Q: The target is an ester cyclase from Bacteroidota: MIAIDSKKFVQEYFDAISGKPKTPALLGEYISDAELIEHIMVFENAFPNYDLLADDFICEDNKVVVRARAKGKHQGDLMGIAPTGMPIDLPFVIIYEISNEKISKGWLFYDSKVLMDQLGLGSSN
The starting design is a 65-residue minibinder: QKFNINFSKGLSPYFAGFIVLRIIYLFQRANAEDREDLRELVKEAKKNGDPAMQELLSEIERLLQ

Computed backbone of the complex, before any changes:
């Protein structure tokens, strides 16, 4: 790996934002993909200061796959869903592509039913 | 449209899950008439979408049964 250590870069990124207020300026230090920044800001609004916890890394070339969890409390609007106050601990996988020393593209995978259940939206209880 | 759903975000590598969440949330809180309207809206969006959109919306249709 000639340009940067991609795993170390993504660990530093998670450390910089996990559990902290996230802003476009801070995110822009690590991310050049505007759509990813937009997505993070929607999630931060719903779950202020949410944690990003990396559980596993798989790296090859300019791609980093992270198996991770997002932890927070639903305290803001999420796509028209009024805050429920419910805690979440959402497992997800994200693939990052790194170009020009920033995250330039990604693909996010998680089970929407898990999120719905944690918010109390998919349960009959 | 009356549900204010941005289906084009369903193809986003980041926002697809939020679109699913929004649709299911609306469905669960809707009366019988609005549930049927929502099923029809998803069906129409599927017919008008490309193959990737059709695949996503087919999964959503199953969840609205």
């Amino acid at each position: 790996m000639i340009a940067i250590d991609s795993k170390k870069f993504v660990q530093e990124y998670f450390d910089a934002i996990s559990g902290k207020p996230k802003t476009p300026a801070l995110l822009g230090e690590y991310i050049s993909d505007a759509e990813l920044i937009e997505h993070i800001m929607v999630f931060e609004n719903a779950f202020p200061n949410y944690d990003l916890l990396a559980d596993d890394f798989i790296c090859e070339d300019n791609k980093v796959v992270v198996r991770a969890r997002a932890k927070g409390k639903h305290q803001g609007d999420l796509m028209g869903i009024a805050p429920t106050g419910m805690p979440i601990d959402l497992p997800f996988v994200i693939i990052y592509e790194i170009s020009n020393e920033k995250i330039s593209k990604g693909w996010l995978f998680y089970d929407s039913k898990v999120l719905m259940d944690q918010l109390g939206l998919g349960s009959s209880n | 449209q009356k549900f204010n759903i941005n289906f084009s975000k369903g193809l986003s590598p980041y926002f697809a899950g939020f679109i699913v969440l929004r649709i299911i949330y609306l469905f669960q809180r809707a009366n019988a008439e609005d549930r049927e309207d929502l099923r029809e809206l998803v069906k129409e969006a599927k017919k008008n979408g490309d193959p990737a959109m059709q695949e996503l919306l087919s999964e959503i249709e199953r969840l609205l049964q």
Where do they meet?

A: A binder loop and the second helix, which follows it, lie across a site that is acidic around target Asp33, Glu35 and Glu38 and hydrophobic around target Phe43, Met79, Ile81 and Met116. All structures and binding outcomes here are computed, not measured.

Q: Binder Gln28 hydrogen-bonds to the backbone of target Leu121. Does Q28V weaken or strengthen the association?

A: It is predicted to do neither. Valine only grazes Leu121, so that bond seems dispensable. The starting design stays.

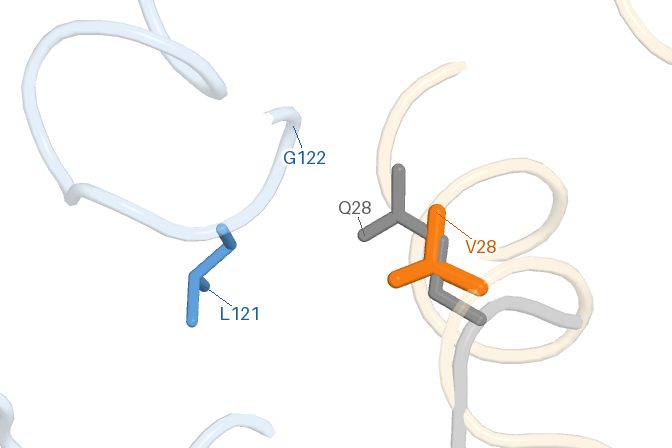
Q28V near target Leu121 and Gly122, with the old side chain gray, the new one orange and target residues blue. Only one of the repeated predictions is pictured each time, with dashes for its possible hydrogen bonds; a bond that most other predictions lack is treated as absent in the text.

Q: Leu63, in the binder's fourth helix, just brushes target Lys113. Should L63W go into affinity maturation?

A: It is optional, with predicted binding unaffected, and is not kept. Tryptophan rests against Lys113, but binder Tyr14 loses its backbone hydrogen bond to target His39.

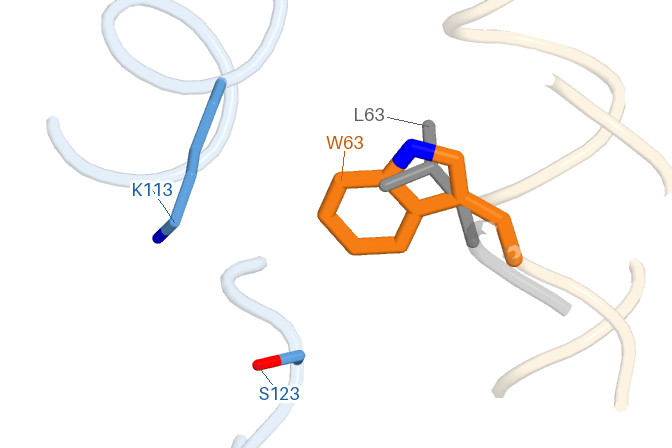
L63W near target Lys113 and Ser123.

Q: Tyr14, in the binder loop, hydrogen-bonds with target Asp33, His39 and Gly106 and lies against Glu35 and Leu36. Which binds more tightly, Y14H or the starting design?

A: The starting design, by a wide predicted margin. The variant cannot be placed reliably, perhaps because histidine is too short to span tyrosine's partners.

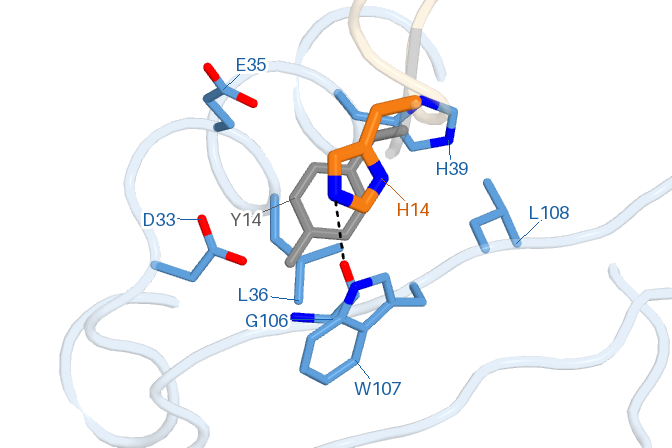
Y14H among target Asp33, His39 and Gly106.

Q: In the second helix, binder Phe18 touches target His39, Val42, Phe43, Leu78 and Met79, while binder Arg22 hydrogen-bonds to that methionine's backbone. Does F18I with R22K weaken or strengthen binding?

A: The pair strengthens predicted binding, giving the best design so far. Ile18 retains target Phe43, Leu78 and Met79, and Lys22 keeps the hydrogen bond while settling against Met79. A smaller hydrophobe may fit position 18 better, but neither substitution is tested alone.

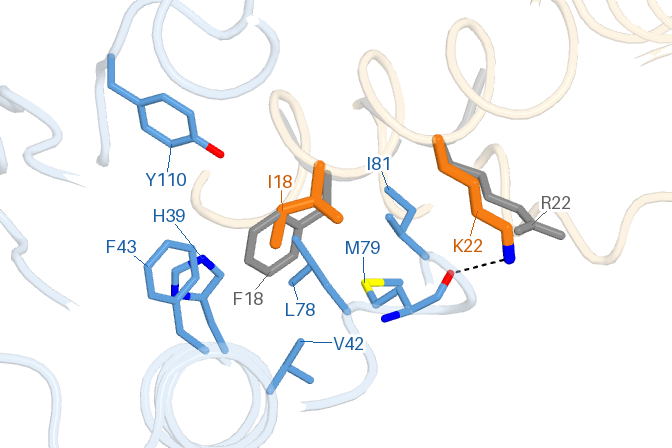
F18I and R22K near target Phe43, Leu78 and Met79.

Q: Binder Ile18 sits in that patch, and binder Ile24 touches target Met116. Should I18L and I24L go forward?

A: Yes, they seem to boost modelled binding, and both are kept. The leucines hold the same partners, and Leu18 adds a backbone hydrogen bond to target Tyr110. Binder Gly17 and Val20 regain contacts with target Ser112 lost in the previous step. Leucine's greater liking for helices may help.

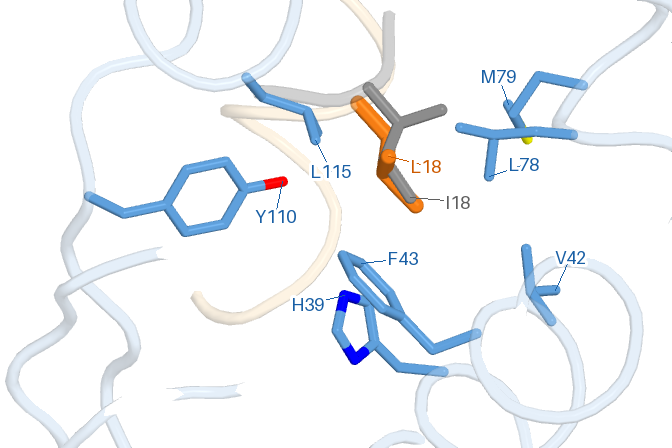
I18L near target Phe43, Met79 and Tyr110.

Q: Y14A removes the binder ring lying among target Asp33, His39 and Gly106. Which binds more tightly, this or the best design so far?

A: The best design so far is predicted to be far tighter. The variant has no dependable placement, probably because alanine supplies neither the ring's bulk nor its hydroxyl.

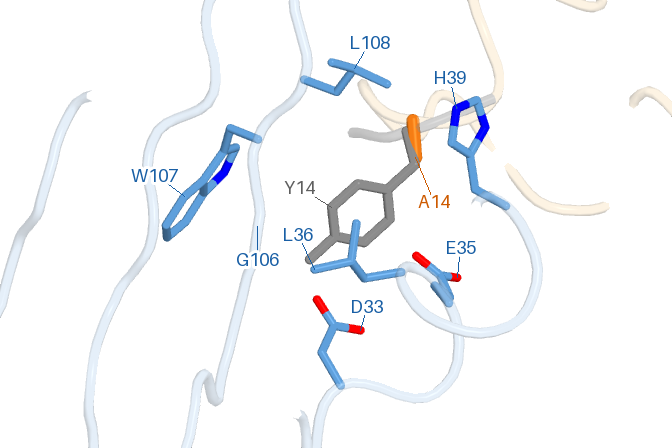
Y14A among target Asp33, Leu36 and His39.

Q: Binder Leu21 meets target Ile81, Leu115 and Met116, and binder Leu24 also meets Met116. What do L21Y and L24I do to the association?

A: They weaken it greatly in the prediction, leaving the binding geometry uncertain. Since earlier designs tolerate Ile24, a tyrosine hydroxyl buried among hydrophobic residues is the likelier cause.

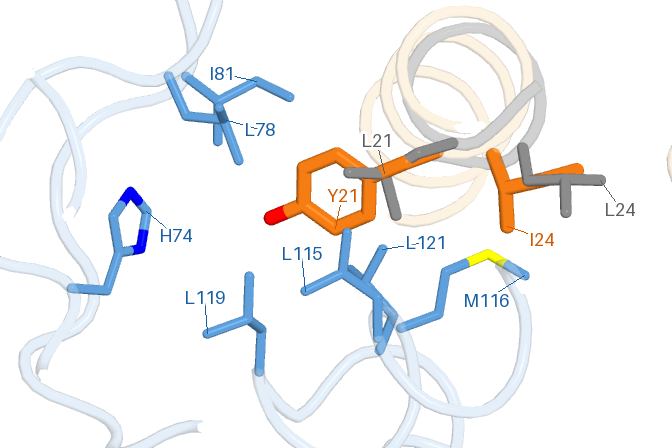
L21Y and L24I near target Ile81, Leu115 and Met116.

Q: Binder Ser12 hydrogen-bonds to target Glu35, Tyr14 reaches target Asp33, and Leu24 touches target Met116. Are S12Y, Y14N and L24A worth adopting together?

A: No, they seem to undermine predicted binding severely, and no trustworthy arrangement emerges. Losing Tyr14 could be enough, given the single substitutions there.

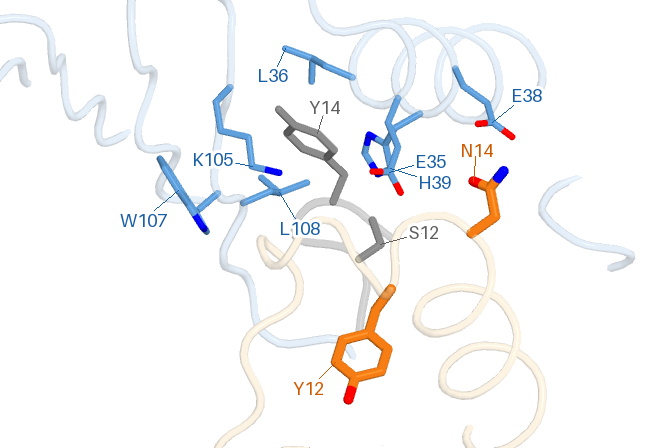
Y14N and S12Y, laid onto the earlier design's pose, near target Glu35, His39 and Trp107.

Q: Binder Pro13 leans on target Trp107 and pairs backbones with Leu108. Binder Ile19 skims target Met79, to which Lys22 hydrogen-bonds. How does a design with P13Q, I19F and K22I compare with the best so far?

A: It is expected to bind less tightly. Gln13 keeps proline's contacts, Phe19 finds no lasting partner, and Ile22 touches target Met79 and Ile81 without the hydrogen bond. That loss, or a floppier loop, may be responsible.

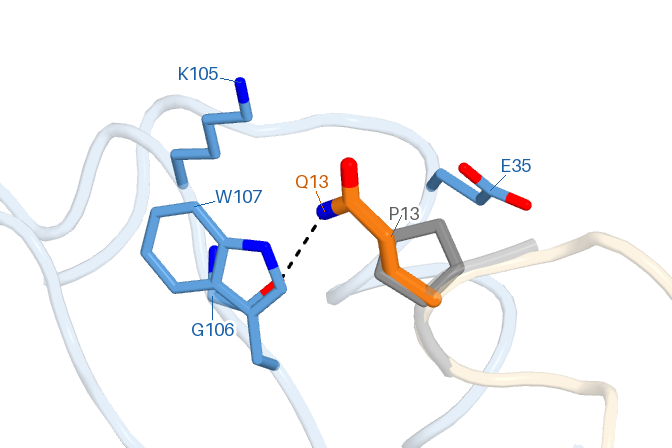
P13Q near target Gly106 and Trp107.

Q: With binder Ser12 bonded to target Glu35 and Leu24 against target Met116, do S12R and L24N weaken or strengthen the association?

A: They weaken the modelled association sharply, although Arg12 forms salt bridges with target Glu35 and Glu38. Asn24 still meets Met116, but binder Phe15, Gly17 and Leu18 lose contacts. A polar amide on a hydrophobic surface may cost more than the charges gain.

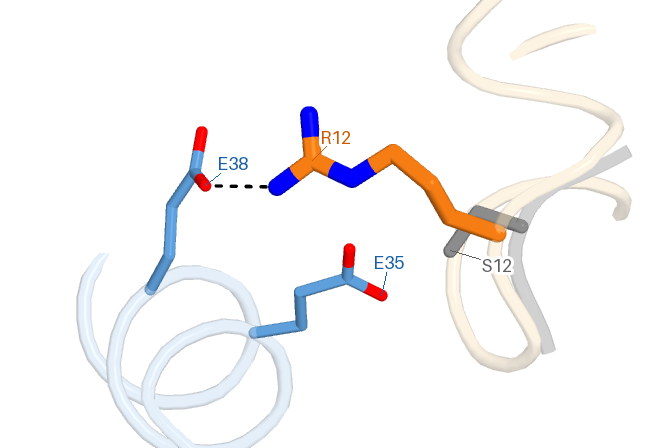
S12R near target Glu35 and Glu38.

Q: Binder Tyr25 lies against target Ile81 and Leu121. Should Y25V be carried forward?

A: Yes, it boosts predicted binding and gives the best design so far. Valine keeps both partners and adds target Met116, though binder Gln28 loses a hydrogen bond to target Gly122. A compact, nonpolar side chain seems to nest better here.

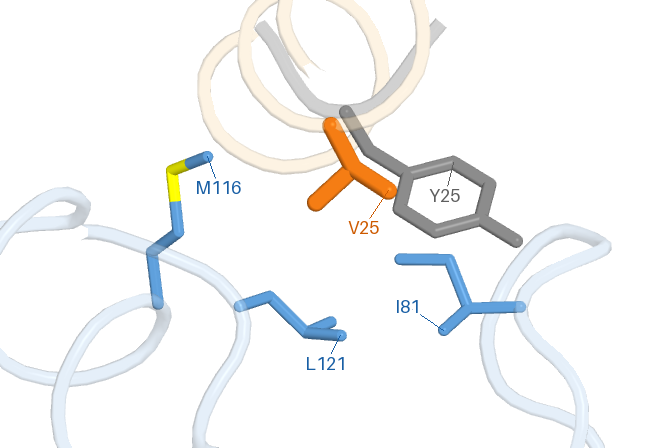
Y25V among target Ile81, Met116 and Leu121.

Q: Binder Phe15 covers target Glu35, Glu38, His39 and Val42, and binder Leu24 touches target Met116. Which binds more tightly, F15Y with L24Y or the best design so far?

A: The best design so far, by prediction. Tyr15 hydrogen-bonds to Glu38 and His39 but gives up much of its packing, while Tyr24 extends to target Gly122. Binder Gly17, Leu18 and Lys22 lose hydrogen bonds, suggesting a shifted helix.

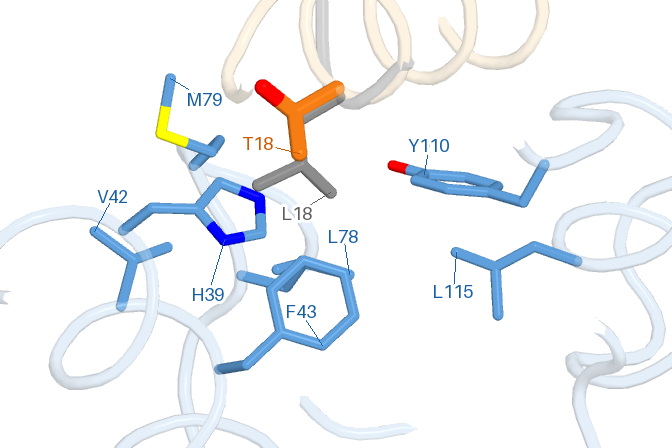
L18T near target Phe43, Leu78 and Met79.

Q: That skips a design that comes between Y25V and the tyrosine pair. Binder Pro13 touches target Trp107 and Leu108, and binder Leu18 touches target Phe43, Leu78 and Met79. Do P13Y and L18T weaken or strengthen binding?

A: They greatly weaken predicted binding. Tyr13 keeps proline's contacts, but Thr18 loses Leu78. Threonine may be too small and polar, though losing proline could also matter. Neither this pair nor F15Y with L24Y is kept.

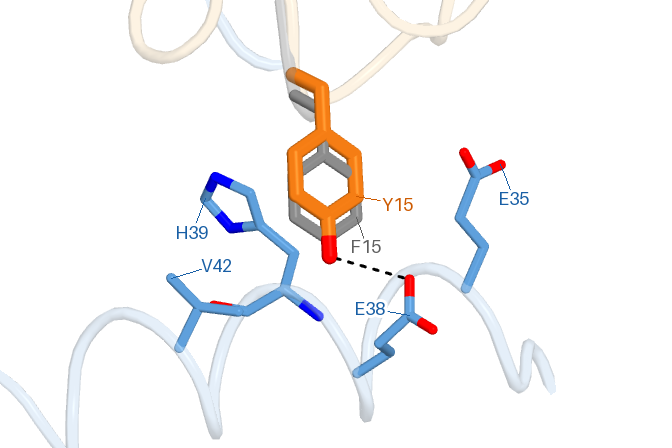
F15Y near target Glu38, His39 and Val42.

Q: Binder Gly17 makes a backbone hydrogen bond to target Ser112, and binder Gln28 now touches target Met116. Should G17L and Q28M go forward?

A: No, computed binding suffers badly, with no convincing fit. Since position 28 tolerates valine, the likelier problem is leucine crowding a close approach that glycine allows.

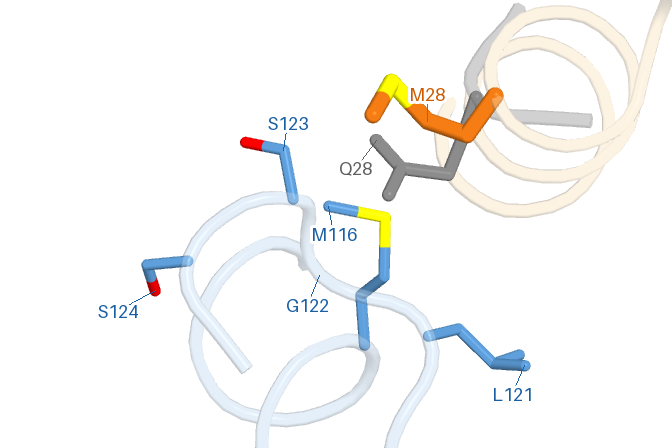
Q28M near target Met116, Leu121 and Gly122.

Q: Lys9, in the binder's first helix, forms a salt bridge with target Glu38. Binder Leu21 meets target Ile81, Leu115 and Met116, and binder Gln28 meets Met116. Which is tighter, the best design so far or one with K9L, L21F and Q28A?

A: The variant is predicted to be tighter, and all three are kept. Leu9 gives up the salt bridge, Phe21 adds target Leu78 and Leu119, and Ala28 touches target Gly122. Binder Leu24 gains target Ser112 and Lys113. Fuller hydrophobic packing by Phe21 is a plausible reason, though it is not isolated.

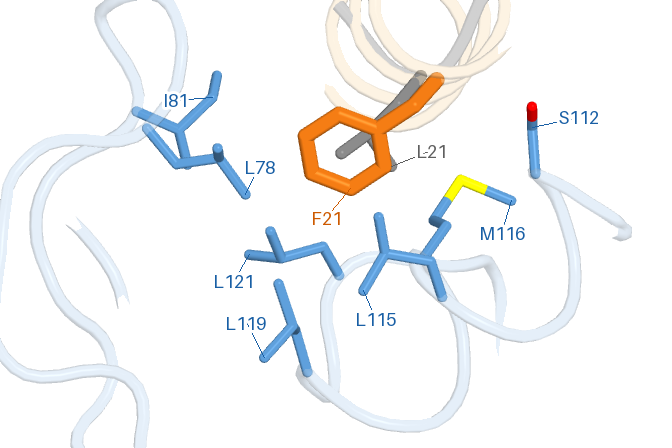
L21F among target Leu78, Ile81, Leu115 and Leu119.

Q: Binder Gly10 has no persistent target contact. Does G10A weaken or strengthen the association?

A: Neither, in the prediction, and it is not kept. Alanine also stays clear of the target, which probably explains why.

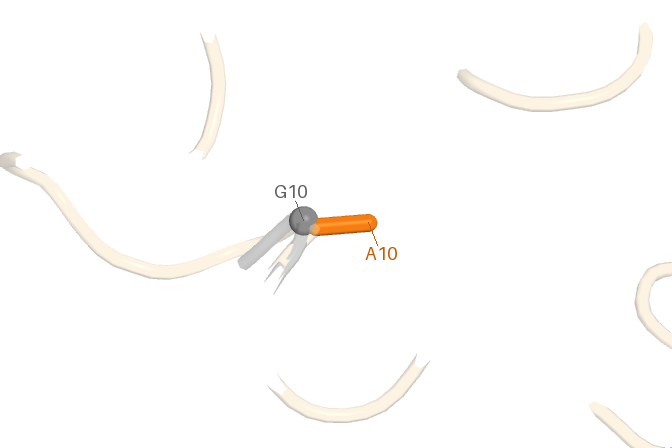
G10A, with no target residue near enough to draw.

Q: Binder Val20 rests on target Ser112. Does V20T belong in affinity maturation?

A: It is optional, as modelled binding seems unaffected, and valine stays. Threonine keeps the contact, probably through its similar shape, although binder Phe15 loses target Glu35.

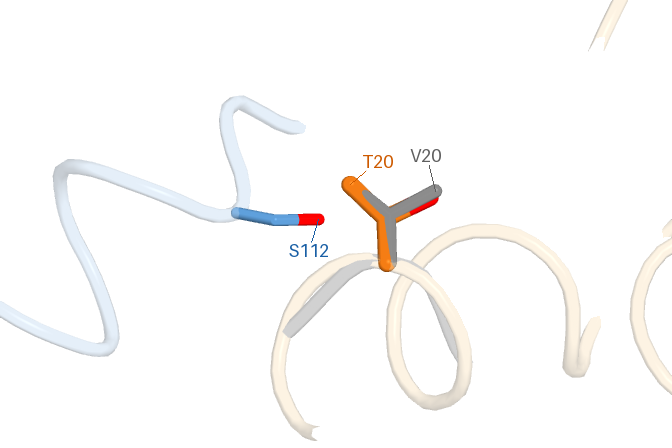
V20T beside target Ser112.

Q: Binder Pro13 adjoins target Trp107 and Leu108, and binder Val25 sits among target Ile81, Met116 and Leu121. Which binds more tightly, P13W with V25M or the best design so far?

A: The best design so far, by a large computed margin. Met25 keeps valine's partners, but Trp13 loses its hold on the target, so the loop change looks the likelier cause.

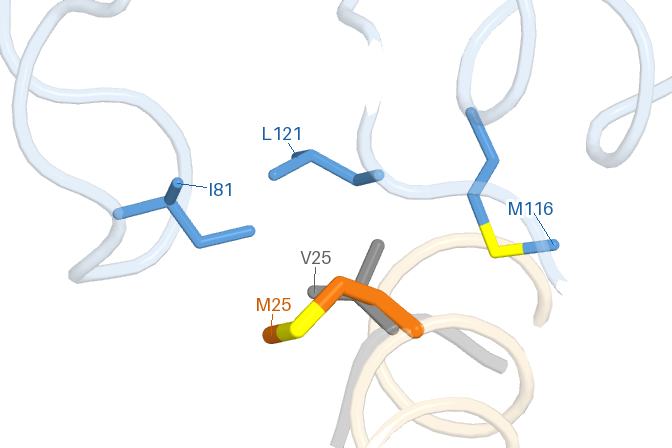
V25M among target Ile81, Met116 and Leu121.

Q: Which design is best overall?

A: The one carrying K9L, F18L, L21F, R22K, I24L, Y25V and Q28A, with a confidently modelled interface and far better predicted binding than the start: QKFNINFSLGLSPYFAGLIVFKILVLFARANAEDREDLRELVKEAKKNGDPAMQELLSEIERLLQ

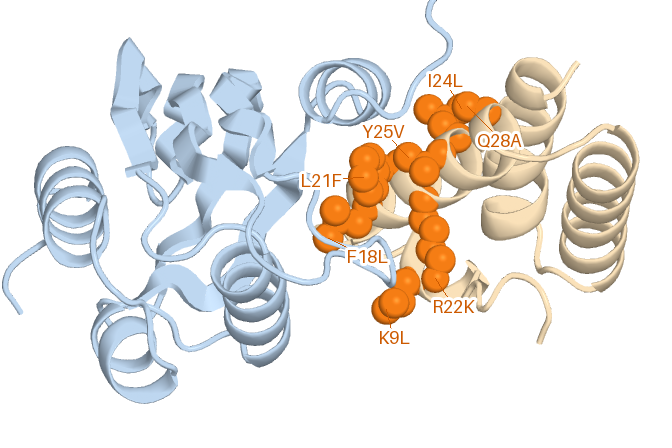
The final complex, with the target pale blue, the binder pale orange and side chains that differ from the start as orange spheres.

Q: What does this target want from a binder?

A: The predictions favor a loop with Tyr14 reaching target Asp33 and Gly106, and Pro13 against target Trp107. Along the binder helix they favor Phe15, a tiny Gly17, Lys22 bonding to the backbone of target Met79, and a hydrophobic face of Leu18, Phe21, Leu24 and compact Val25. Of these, only Tyr14 and Val25 rest on single substitutions.

Binder positions 10, 20, 28 and 63 look tolerant of the changes tried. The predictions disfavor replacing Tyr14 and, less certainly, replacing Pro13, adding bulk at 17, or putting polar groups at 15, 18, 21 or 24. Close hydrophobic fit appears to matter more than extra salt bridges.